# A minibinder against pyridoxamine 5'-phosphate oxidase, mutation by mutation

The target was pyridoxamine 5'-phosphate oxidase from Thalassospira, or possibly one domain of it, and the binder was a 64-residue miniprotein.

Target sequence: MSETAPSSSALRQMLRRAARGVLATIAHDHKQLGDGWPTASMVVPACDIDGSPILLISELADHTHHIMADNRVSLVVTEADLITSPAPDAAIQTDTARLTVFGEANRVTTPEVLNRVRQRYLQAHPDAAQYAGFADFGFYRINVAAIYWVGGFGKQRRLSGDKFIPVDVTALTEGHDGIVSHMNADHLDALRDIVGHYTKADANGGWQMQSIDCDGMVLTSDASDIAPLRIDFPRPIMTPGDARDILVEMCKISRA

Starting binder: MLKLIKKVRFYNEVTGKIYILEKFEDDDGNPALKVSDSDGNSELYENVNLDEQLPSILLEFLKK

Predicted starting complex, target first:
């Protein structure tokens, strides 16, 4: 494996930071083309704890109609569309990173899974709370079959879904709320120090943990005009014990 | 000529209102959306992209 190729965690982190992406779907009942043609539309994705994409889409939309007939999709995100990336110049070249995720989009109907994906989507995109309750909208999760990443001149990586998505985040998923609650009750000083070391934000912004996933955490400030921060872990975690260990490690580094 | 393609009727627990969403298409497949609520508000949105713009259409209608 080339040391210049990003890890699966680094690629998932690119997806987690995407403000938007292009969703390719297979046309069904297209007025001019009928069935089978590729189509594309802009979507606003979020990610589940394991990095699997989450979409909130309406049954009135054509892309949803397409998915209901054939749920194979691809989702493209680019470096230019990341929340923290500056706008690219007009000559976007092969040195602008892009990630294509291939998979099957399935409507989430299991109540426990639905509650989790809804929470994560609305935390990532709070304005969606105003329309997510309309009954024509549904949450869809992409079961990732493969990815393809291009990172500029001479850099590329392909992974199967089982190498891109962690095998088992069940313990982390079940422990999520407990970790968040514990950190906010007992370890705000650690979060402050981590913000100060790992970001350029003001460490004294009153930071609390909003969410944790296998690749990092999202912190919110008590000041209403300060945007949430995403802090990436140096390696993926799978369990609450791993989360404790990595947060202790990051805090020790921040205080050294 | 706009033809009715799909009609969805539902109750929104947050607003306490019943909504009717009616998707129309012209002969070329260009969509329009009519949004109505149980208080008598309605609006027809023409020249829209329902894949990408439906959230902003609904947010605008909810300001009524």
């Amino acid at each position: 494996m080339s040391e210049t190729a990003p890890s699966s965690s680094a690629l998932r982190q690119m997806l987690r930071r995407a403000a938007r992406g292009v969703l390719a779907t297979i046309a069904h009942d297209h007025k001019q083309l009928g069935d089978g043609w590729p189509t594309a539309s802009m979507v606003v994705p979020a990610c589940d704890i394991d990095g699997s994409p989450i979409l909130l889409i309406s049954e009135l939309a054509d892309h949803t109609h397409h998915i209901m007939a054939d749920n194979r999709v691809s989702l493209v995100v680019t470096e230019a569309d990341l929340i923290t990336s500056p706008a690219p110049d007009a000559a976007i070249q092969t040195d602008t990173a892009r990630l294509t995720v291939f998979g099957e989009a399935n409507r989430v109907t299991t109540p426990e899974v639905l509650n989790r994906v809804r929470q994560r989507y609305l935390q990532a995109h709070p304005d969606a709370a105003q329309y997510a309750g309309f009954a024509d909208f549904g949450f869809y999760r992409i079961n990732v079959a493969a990815i393809y990443w291009v990172g500029g001149f001479g850099k590329q990586r392909r992974l199967s879904g089982d190498k891109f998505i962690p095998v088992d985040v069940t313990a982390l998923t079940e422990g999520h709320d407990g970790i968040v609650s514990h950190m906010n009750a007992d370890h705000l000083d650690a979060l402050r120090d981590i913000v100060g070391h790992y970001t350029k934000a003001d460490a004294n912004g009153g930071w609390q943990m909003q969410s944790i996933d296998c690749d990092g955490m999202v912190l919110t400030s008590d000041a209403s005009d300060i945007a949430p921060l995403r802090i990436d872990f140096p390696r993926p975690i799978m369990t609450p014990g791993d989360a404790r260990d990595i947060l202790v490690e990051m805090c020790k580094i921040s205080r050294a | 000529m706009l033809k009715l393609i799909k009609k969805v009727r539902f109750y929104n627990e947050v607003t306490g209102k019943i909504y009717i969403l009616e998707k129309f298409e012209d002969d070329d497949g260009n969509p329009a959306l009519k949004v109505s609520d149980s208080d008598g508000n309605s609006e027809l949105y023409e020249n829209v992209n329902l894949d990408e713009q439906l959230p902003s259409i609904l947010l605008e209608f909810l300001k009524k």

The site had two main parts. One ran from target S58 to H63, with L60 between the acidic E59 and D62, and was flanked by S41, M42, K31 and Q32. The other, from D127 to F137, presented the aromatic rings of Y131, F134 and F137. The starting binder laid its helix against these rings through L54, P55, L58, L59 and L62, while its first two strands reached both parts.

All structures and outcomes here were computed, and none was measured. Each candidate was made from the best design so far, the baseline, and its mutations were kept only if it outperformed that baseline.

## The approach to the helix and the acidic edge

The first candidate, N12D+D51P, underperformed the starting design in silico. Binder D51, just before the helix, had rested against target S41, D62 and H63 and hydrogen-bonded to the backbone of D62 and H63. Proline touched target A61 and H63 but made no such bonds. Binder position 12 only grazed the target in either form, so the lost bonds seemed the likelier cause.

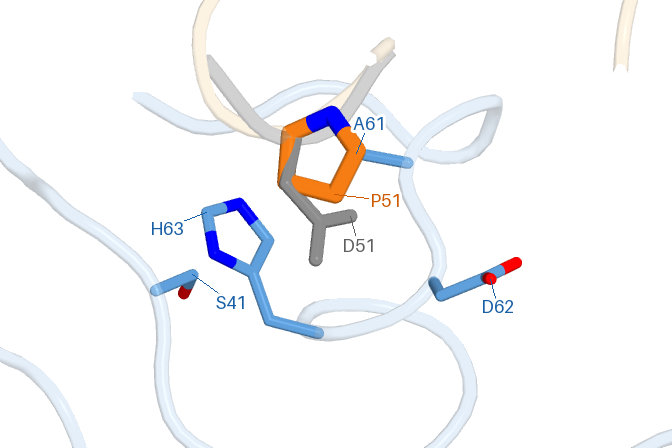
Binder mutation D51P, with the old side chain in gray, the new one in orange and target S41, A61, D62 and H63 in blue. Here and below, any dashes link polar atoms that lie close in one sampled model; the text follows the consensus of the predictions, so the two can differ.

D51L+L59H underperformed by a wide margin in silico. The complex could not be placed reliably, so there were no new contacts to interpret. Leucine cannot make the side-chain hydrogen bonds of an aspartate, and histidine is more polar than binder L59, which had lain against target Q130 and Y131. Either change could have been responsible.

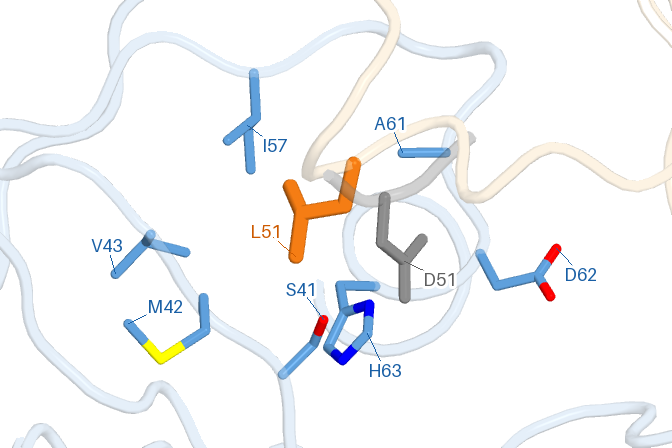
Binder mutation D51L among target residues including S41, M42, D62 and H63.

With K6H+K23N+D28Q, the binder again underperformed heavily in silico. Binder H6 stayed against target L60 but lacked the lysine's salt bridge to E59. Binder K23 had paired with target D62 and bonded to the L60 backbone, and binder D28 had made a backbone hydrogen bond to target Q32; neither replacement held a lasting contact. Removing so much positive charge beside an acidic edge was plausibly costly, though the share of each mutation was unknown.

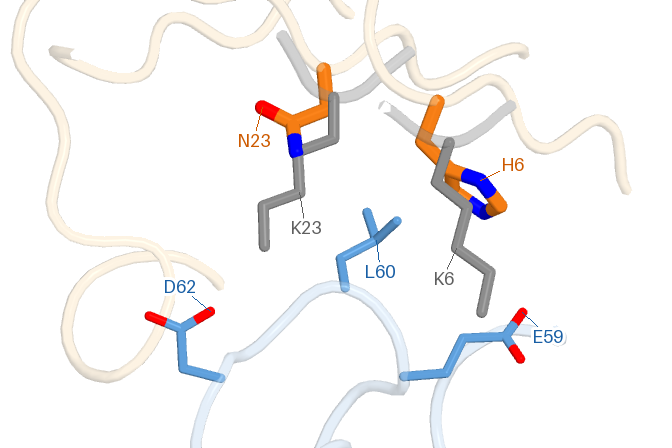
Binder mutations K6H and K23N beside target E59, L60 and D62.

## Between target L60 and the aromatic patch

F10T+L54W outperformed the starting design in silico and became the baseline. On the binder's first strand, T10 kept the packing against target F134 and A135 and added a hydrogen bond to the A135 backbone. In the helix, W54 stayed on target F137 and traded packing on L60 for a hydrogen bond to D136. Binder N12 also gained a bond to the backbone of target Q130. Both new side chains combine a packing surface with a hydrogen-bond donor, which may suit this loop, but this candidate could not separate their effects.

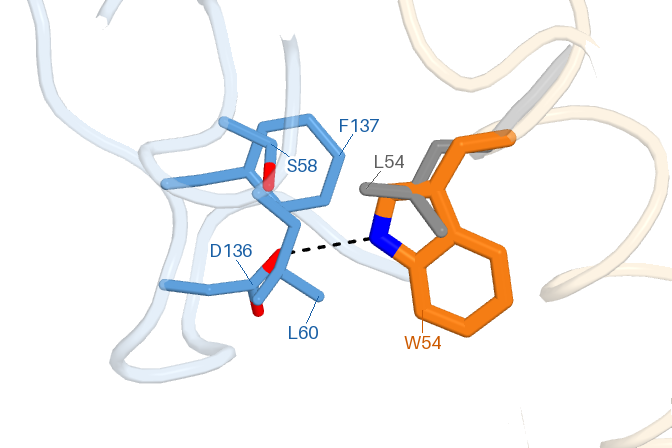
Binder mutation L54W with target S58, L60, D136 and F137.

V14I+L50E+L62F came next and underperformed the new baseline badly in silico. Binder I14 made firmer contact with target A129. E50 gave up the leucine's contact with target L60, settled against A61 and brought a negative charge near D62, where repulsion would be expected. Binder F62 met the same target residues as the leucine had, Q130 and F134, but with a bulkier side chain. Both charge and bulk were suspects.

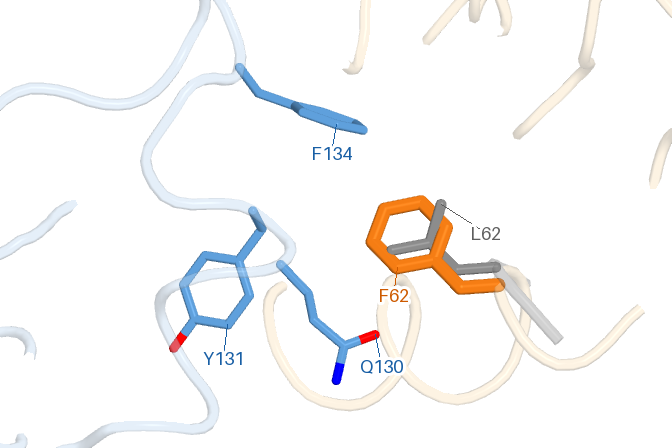
Binder mutation L62F against target Q130, Y131 and F134.

The single mutation K6N performed on a par with the baseline in silico and was not kept. Asparagine replaced the salt bridge to target E59 with a hydrogen bond and still leaned on L60. A positive charge at binder position 6 thus appeared dispensable, at least when a polar contact took its place.

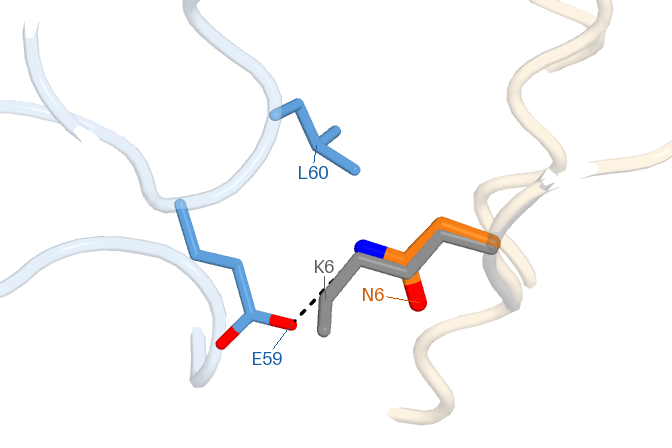
Binder mutation K6N next to target E59 and L60.

W54K, also tried alone, strongly underperformed in silico. The lysine lay along target S58, L60 and F137 and formed a salt bridge with D136, while binder T10 lost its packing on target F134. The new contacts looked reasonable, but a charged group tucked between leucine and phenylalanine must shed water, and the salt bridge probably did not repay that cost.

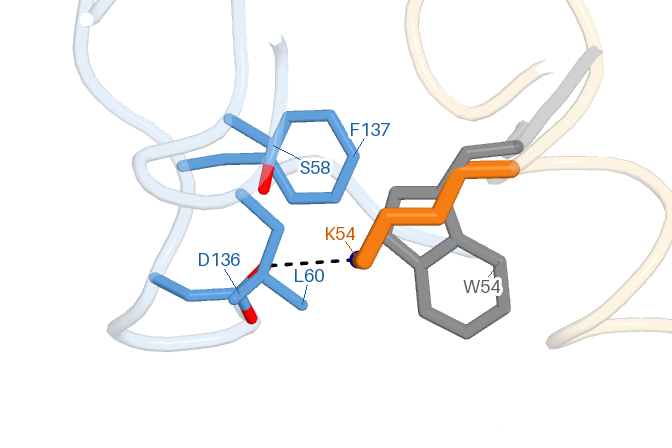
Binder mutation W54K amid target S58, L60, D136 and F137.

In silico, L58Y+L62F underperformed the baseline by a large margin. Binder Y58 kept target F134 and bonded to D136 but left Y131, and binder F62 kept F134 but left Q130. Nearby, binder Y19 came off target F134, and binder N12 lost its bond to target Q130. The larger rings seemed to disturb the fit of both helix and strands around the aromatic patch.

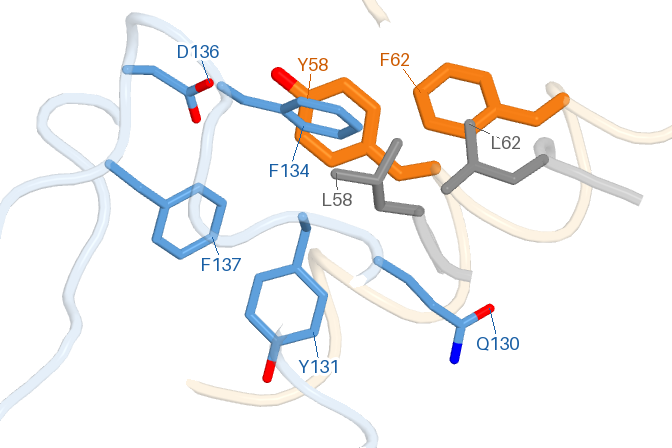
Binder mutations L58Y and L62F facing target Q130, Y131, F134, D136 and F137.

L62F was then tested by itself, and it too underperformed severely in silico. The ring still touched target Q130 and F134, so its own contacts did not explain the drop. Other contacts shifted, with binder L21 moving from target D136 to F134 and binder K23 no longer lying against target L60. Perhaps the rigid ring fitted only by repositioning the binder. This mutation could have accounted for much of the loss in both earlier candidates that carried it, leaving their other mutations hard to judge.

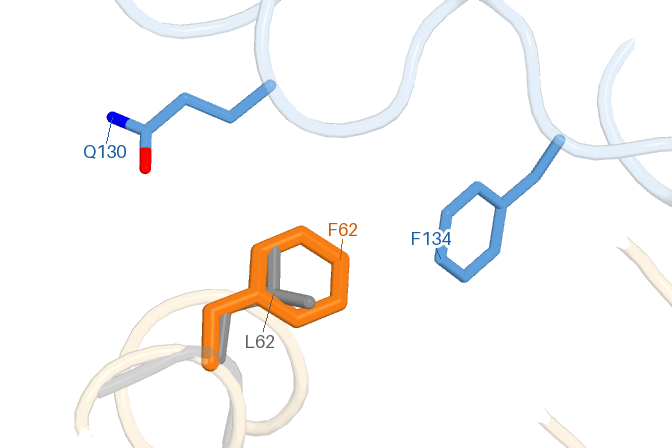
Binder mutation L62F with target Q130 and F134.

G29N+P55A underperformed in silico. Binder N29 reached target K31, which glycine had only brushed. In the helix, however, P55 had touched both target Y131 and F137, and alanine retained only Y131. Binder N12 also lost its bond to target Q130. Thinner packing on the aromatic patch was one plausible cause, and the loss of glycine's backbone freedom was another.

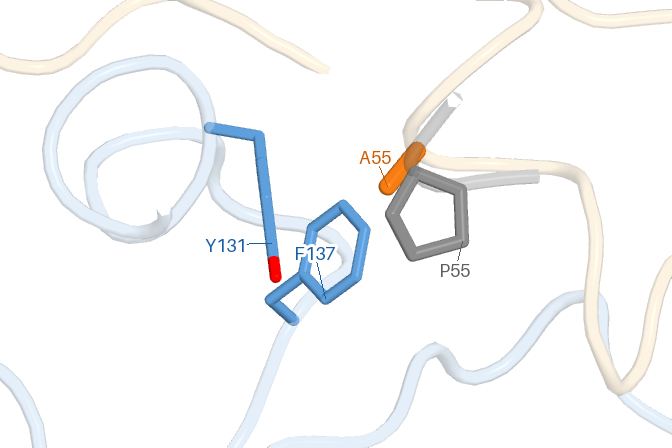
Binder mutation P55A beside target Y131 and F137.

## Target D62 and the face of the binder helix

P31Y outperformed the baseline in silico and was carried forward. The proline, on the binder's third strand, had made no persistent contact, whereas tyrosine lay against target D62 and hydrogen-bonded to it. Binder K23 lost its salt bridge to that aspartate, but binder E25 exchanged its unfavorable proximity to it for a salt bridge with target K31. The gain belonged to this one mutation, probably because a long, neutral donor could reach the carboxylate, though the rearranged charges may also have helped.

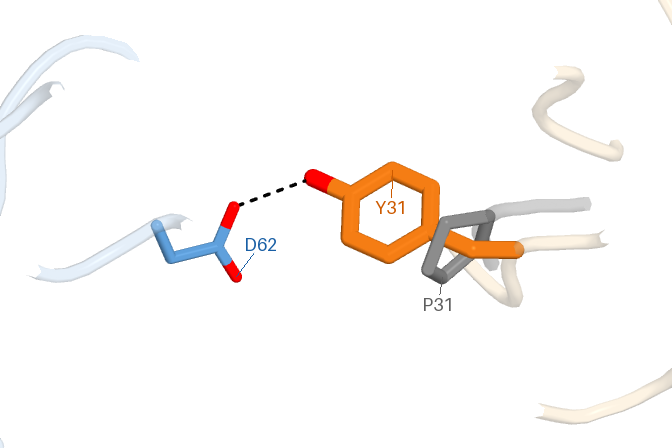
Binder mutation P31Y next to target D62.

N12S+T15F+W54L outperformed that design in silico and became the baseline in turn. Binder F15 gave its loop a contact with target Q130 that threonine had lacked, while S12 drew back from target F134. Restoring binder L54 removed the hydrogen bond to target D136 but preserved packing on L60 and F137. Binder L58 regained target F137 as P55 lost it, and binder K23 recovered its salt bridge. No single mutation could be credited, but tryptophan was evidently not required at position 54.

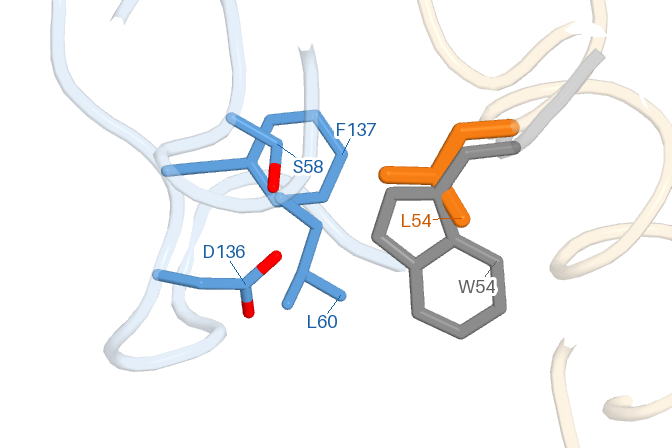
Binder mutation W54L with target S58, L60, D136 and F137.

The candidate Y31A+E52L+L59F greatly underperformed in silico. Alanine removed the tyrosine's contacts with target D62. Binder L52 still touched target M42 but lost the glutamate's hydrogen bond to that backbone and its contact with S41. Binder F59 kept the leucine's neighbors, target D127, Q130 and Y131, yet along the helix L54 slipped off target L60 and L58 off target F134. Lost hydrogen bonds and a less well seated helix may both have contributed.

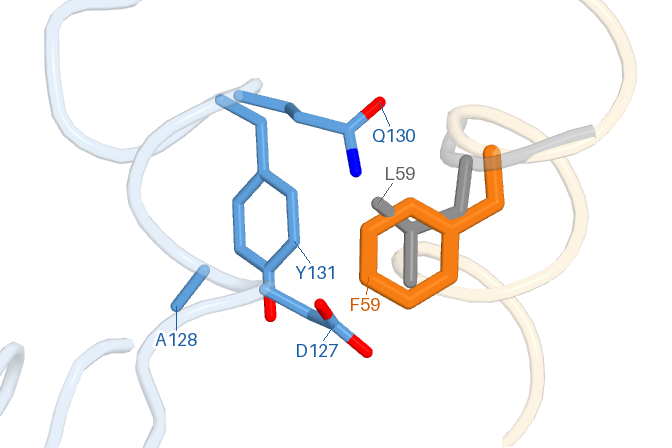
Binder mutation L59F against target D127, A128, Q130 and Y131.

## The binder strands over the F134 loop

F15Q+L21Y underperformed the baseline in silico. Binder Q15 barely reached target Q130. On the second strand, Y21 kept target L60 and F134 and added D136, but binder V8 lost target L60 and binder K23 lost its salt bridge to target D62. The tyrosine may have crowded a position that bridged the two parts of the site.

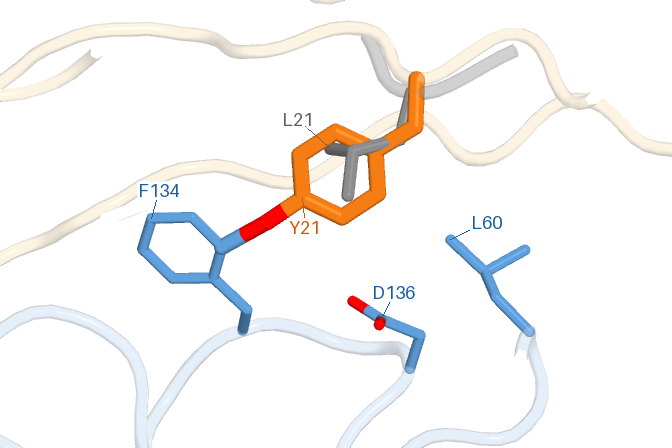
Binder mutation L21Y among target L60, F134 and D136.

When T10F+L50F was tried, it also underperformed in silico. Binder F10 still covered target F134 and A135, but without the hydrogen bond to the A135 backbone. Binder F50 pressed more closely on target L60 and A61, while binder L54 lost its own contact with L60. The result fitted a useful role for threonine at position 10, although competition for target L60 could explain it as well.

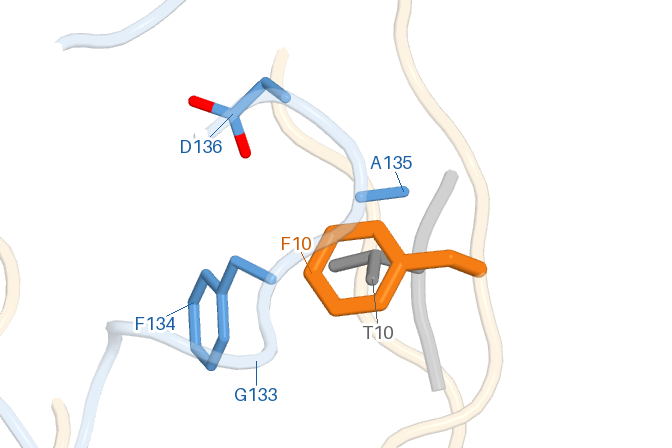
Binder mutation T10F over target G133, F134, A135 and D136.

T10Q+E52D+S56M likewise underperformed in silico. Binder Q10 preserved the bond to the backbone of target A135 but no longer packed against that residue. Similarly, the shorter D52 preserved the bond to the backbone of target M42 but lost S41. Binder position 56 made no stable contact as serine or methionine. Keeping the hydrogen bonds was apparently not enough, and side-chain length may have mattered too.

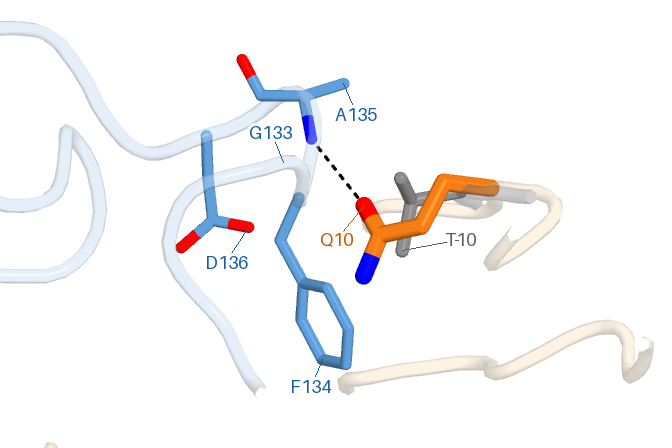
Binder mutation T10Q over target G133, F134, A135 and D136.

## The rim at target K31 and Q32

G29I roughly matched the baseline in silico and was not retained. The isoleucine and binder E25 both came to rest against target K31, while binder D28 lost its backbone hydrogen bond to target Q32. The changes may have canceled, or packing against a flexible lysine at the rim may simply have been worth little.

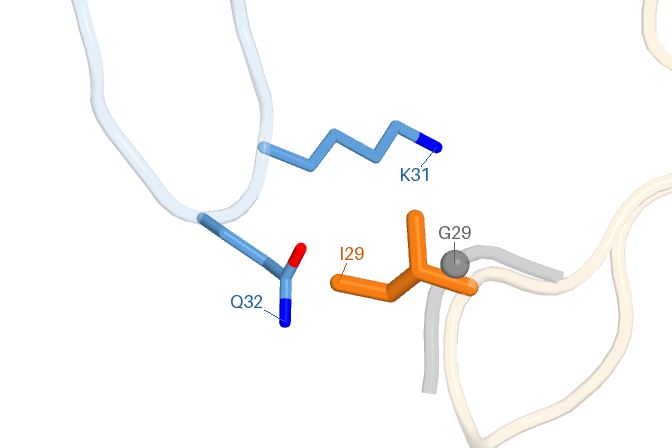
Binder mutation G29I near target K31 and Q32.

F15Q+E25Y came out about level in silico, leaving the baseline unchanged. Binder Y25 lay against target K31, the bond from binder D28 to target Q32 again disappeared, and binder Q15 only skimmed target Q130. Unless Y25 was compensating, F15 contributed little, which made L21Y the likelier cause of the earlier loss with F15Q+L21Y.

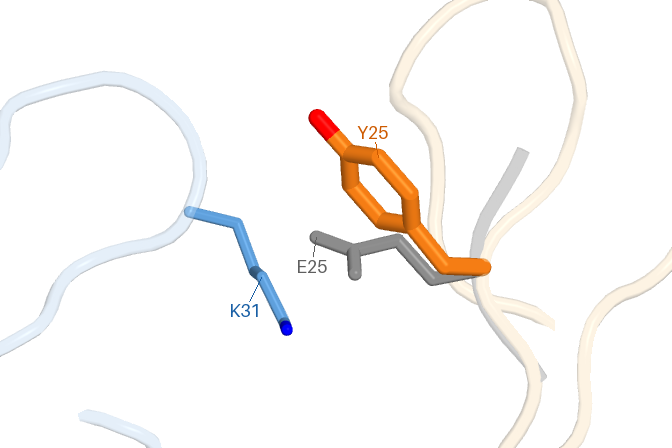
Binder mutation E25Y beside target K31.

## The interface as a whole

The best design was the one produced by N12S+T15F+W54L. It differed from the start by F10T+N12S+T15F+P31Y, position 54 having returned to leucine. It far outperformed the start in silico, and its interface was predicted with confidence.

Final binder: MLKLIKKVRTYSEVFGKIYILEKFEDDDGNYALKVSDSDGNSELYENVNLDEQLPSILLEFLKK

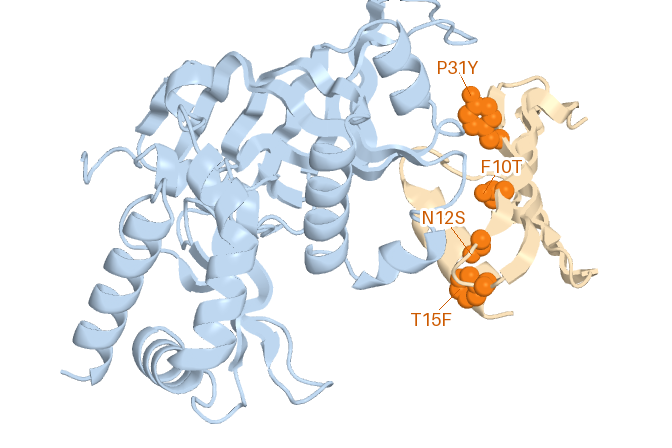
The whole final complex, with the target in pale blue, the binder in pale orange and the side chains that differ from the start as orange spheres.

The predictions favored a binder that met the target's aromatic patch with a helix of moderately sized aliphatic side chains: leucines at 54, 58, 59 and 62, with proline at 55. Tryptophan was also accommodated at 54. From the strands, binder V8, Y19 and L21 completed the nonpolar cover over target L60 and F134.

Around that core, they favored polar groups of the appropriate reach. The clearest case was binder Y31 bonding to target D62. Combined mutations gave less direct support to binder T10, D51 and E52, which all bonded to the target backbone, and to binder K23 opposite target D62. Binder position 6 accepted lysine or asparagine, and extra packing on target K31 brought no net gain.

The changes most clearly disfavored were lysine at binder position 54 and phenylalanine at 62, each very costly alone in silico. Aromatic rings at 21, 58 or 59 and replacements of D51 or E52 also deserved caution, although they were only tried alongside other mutations.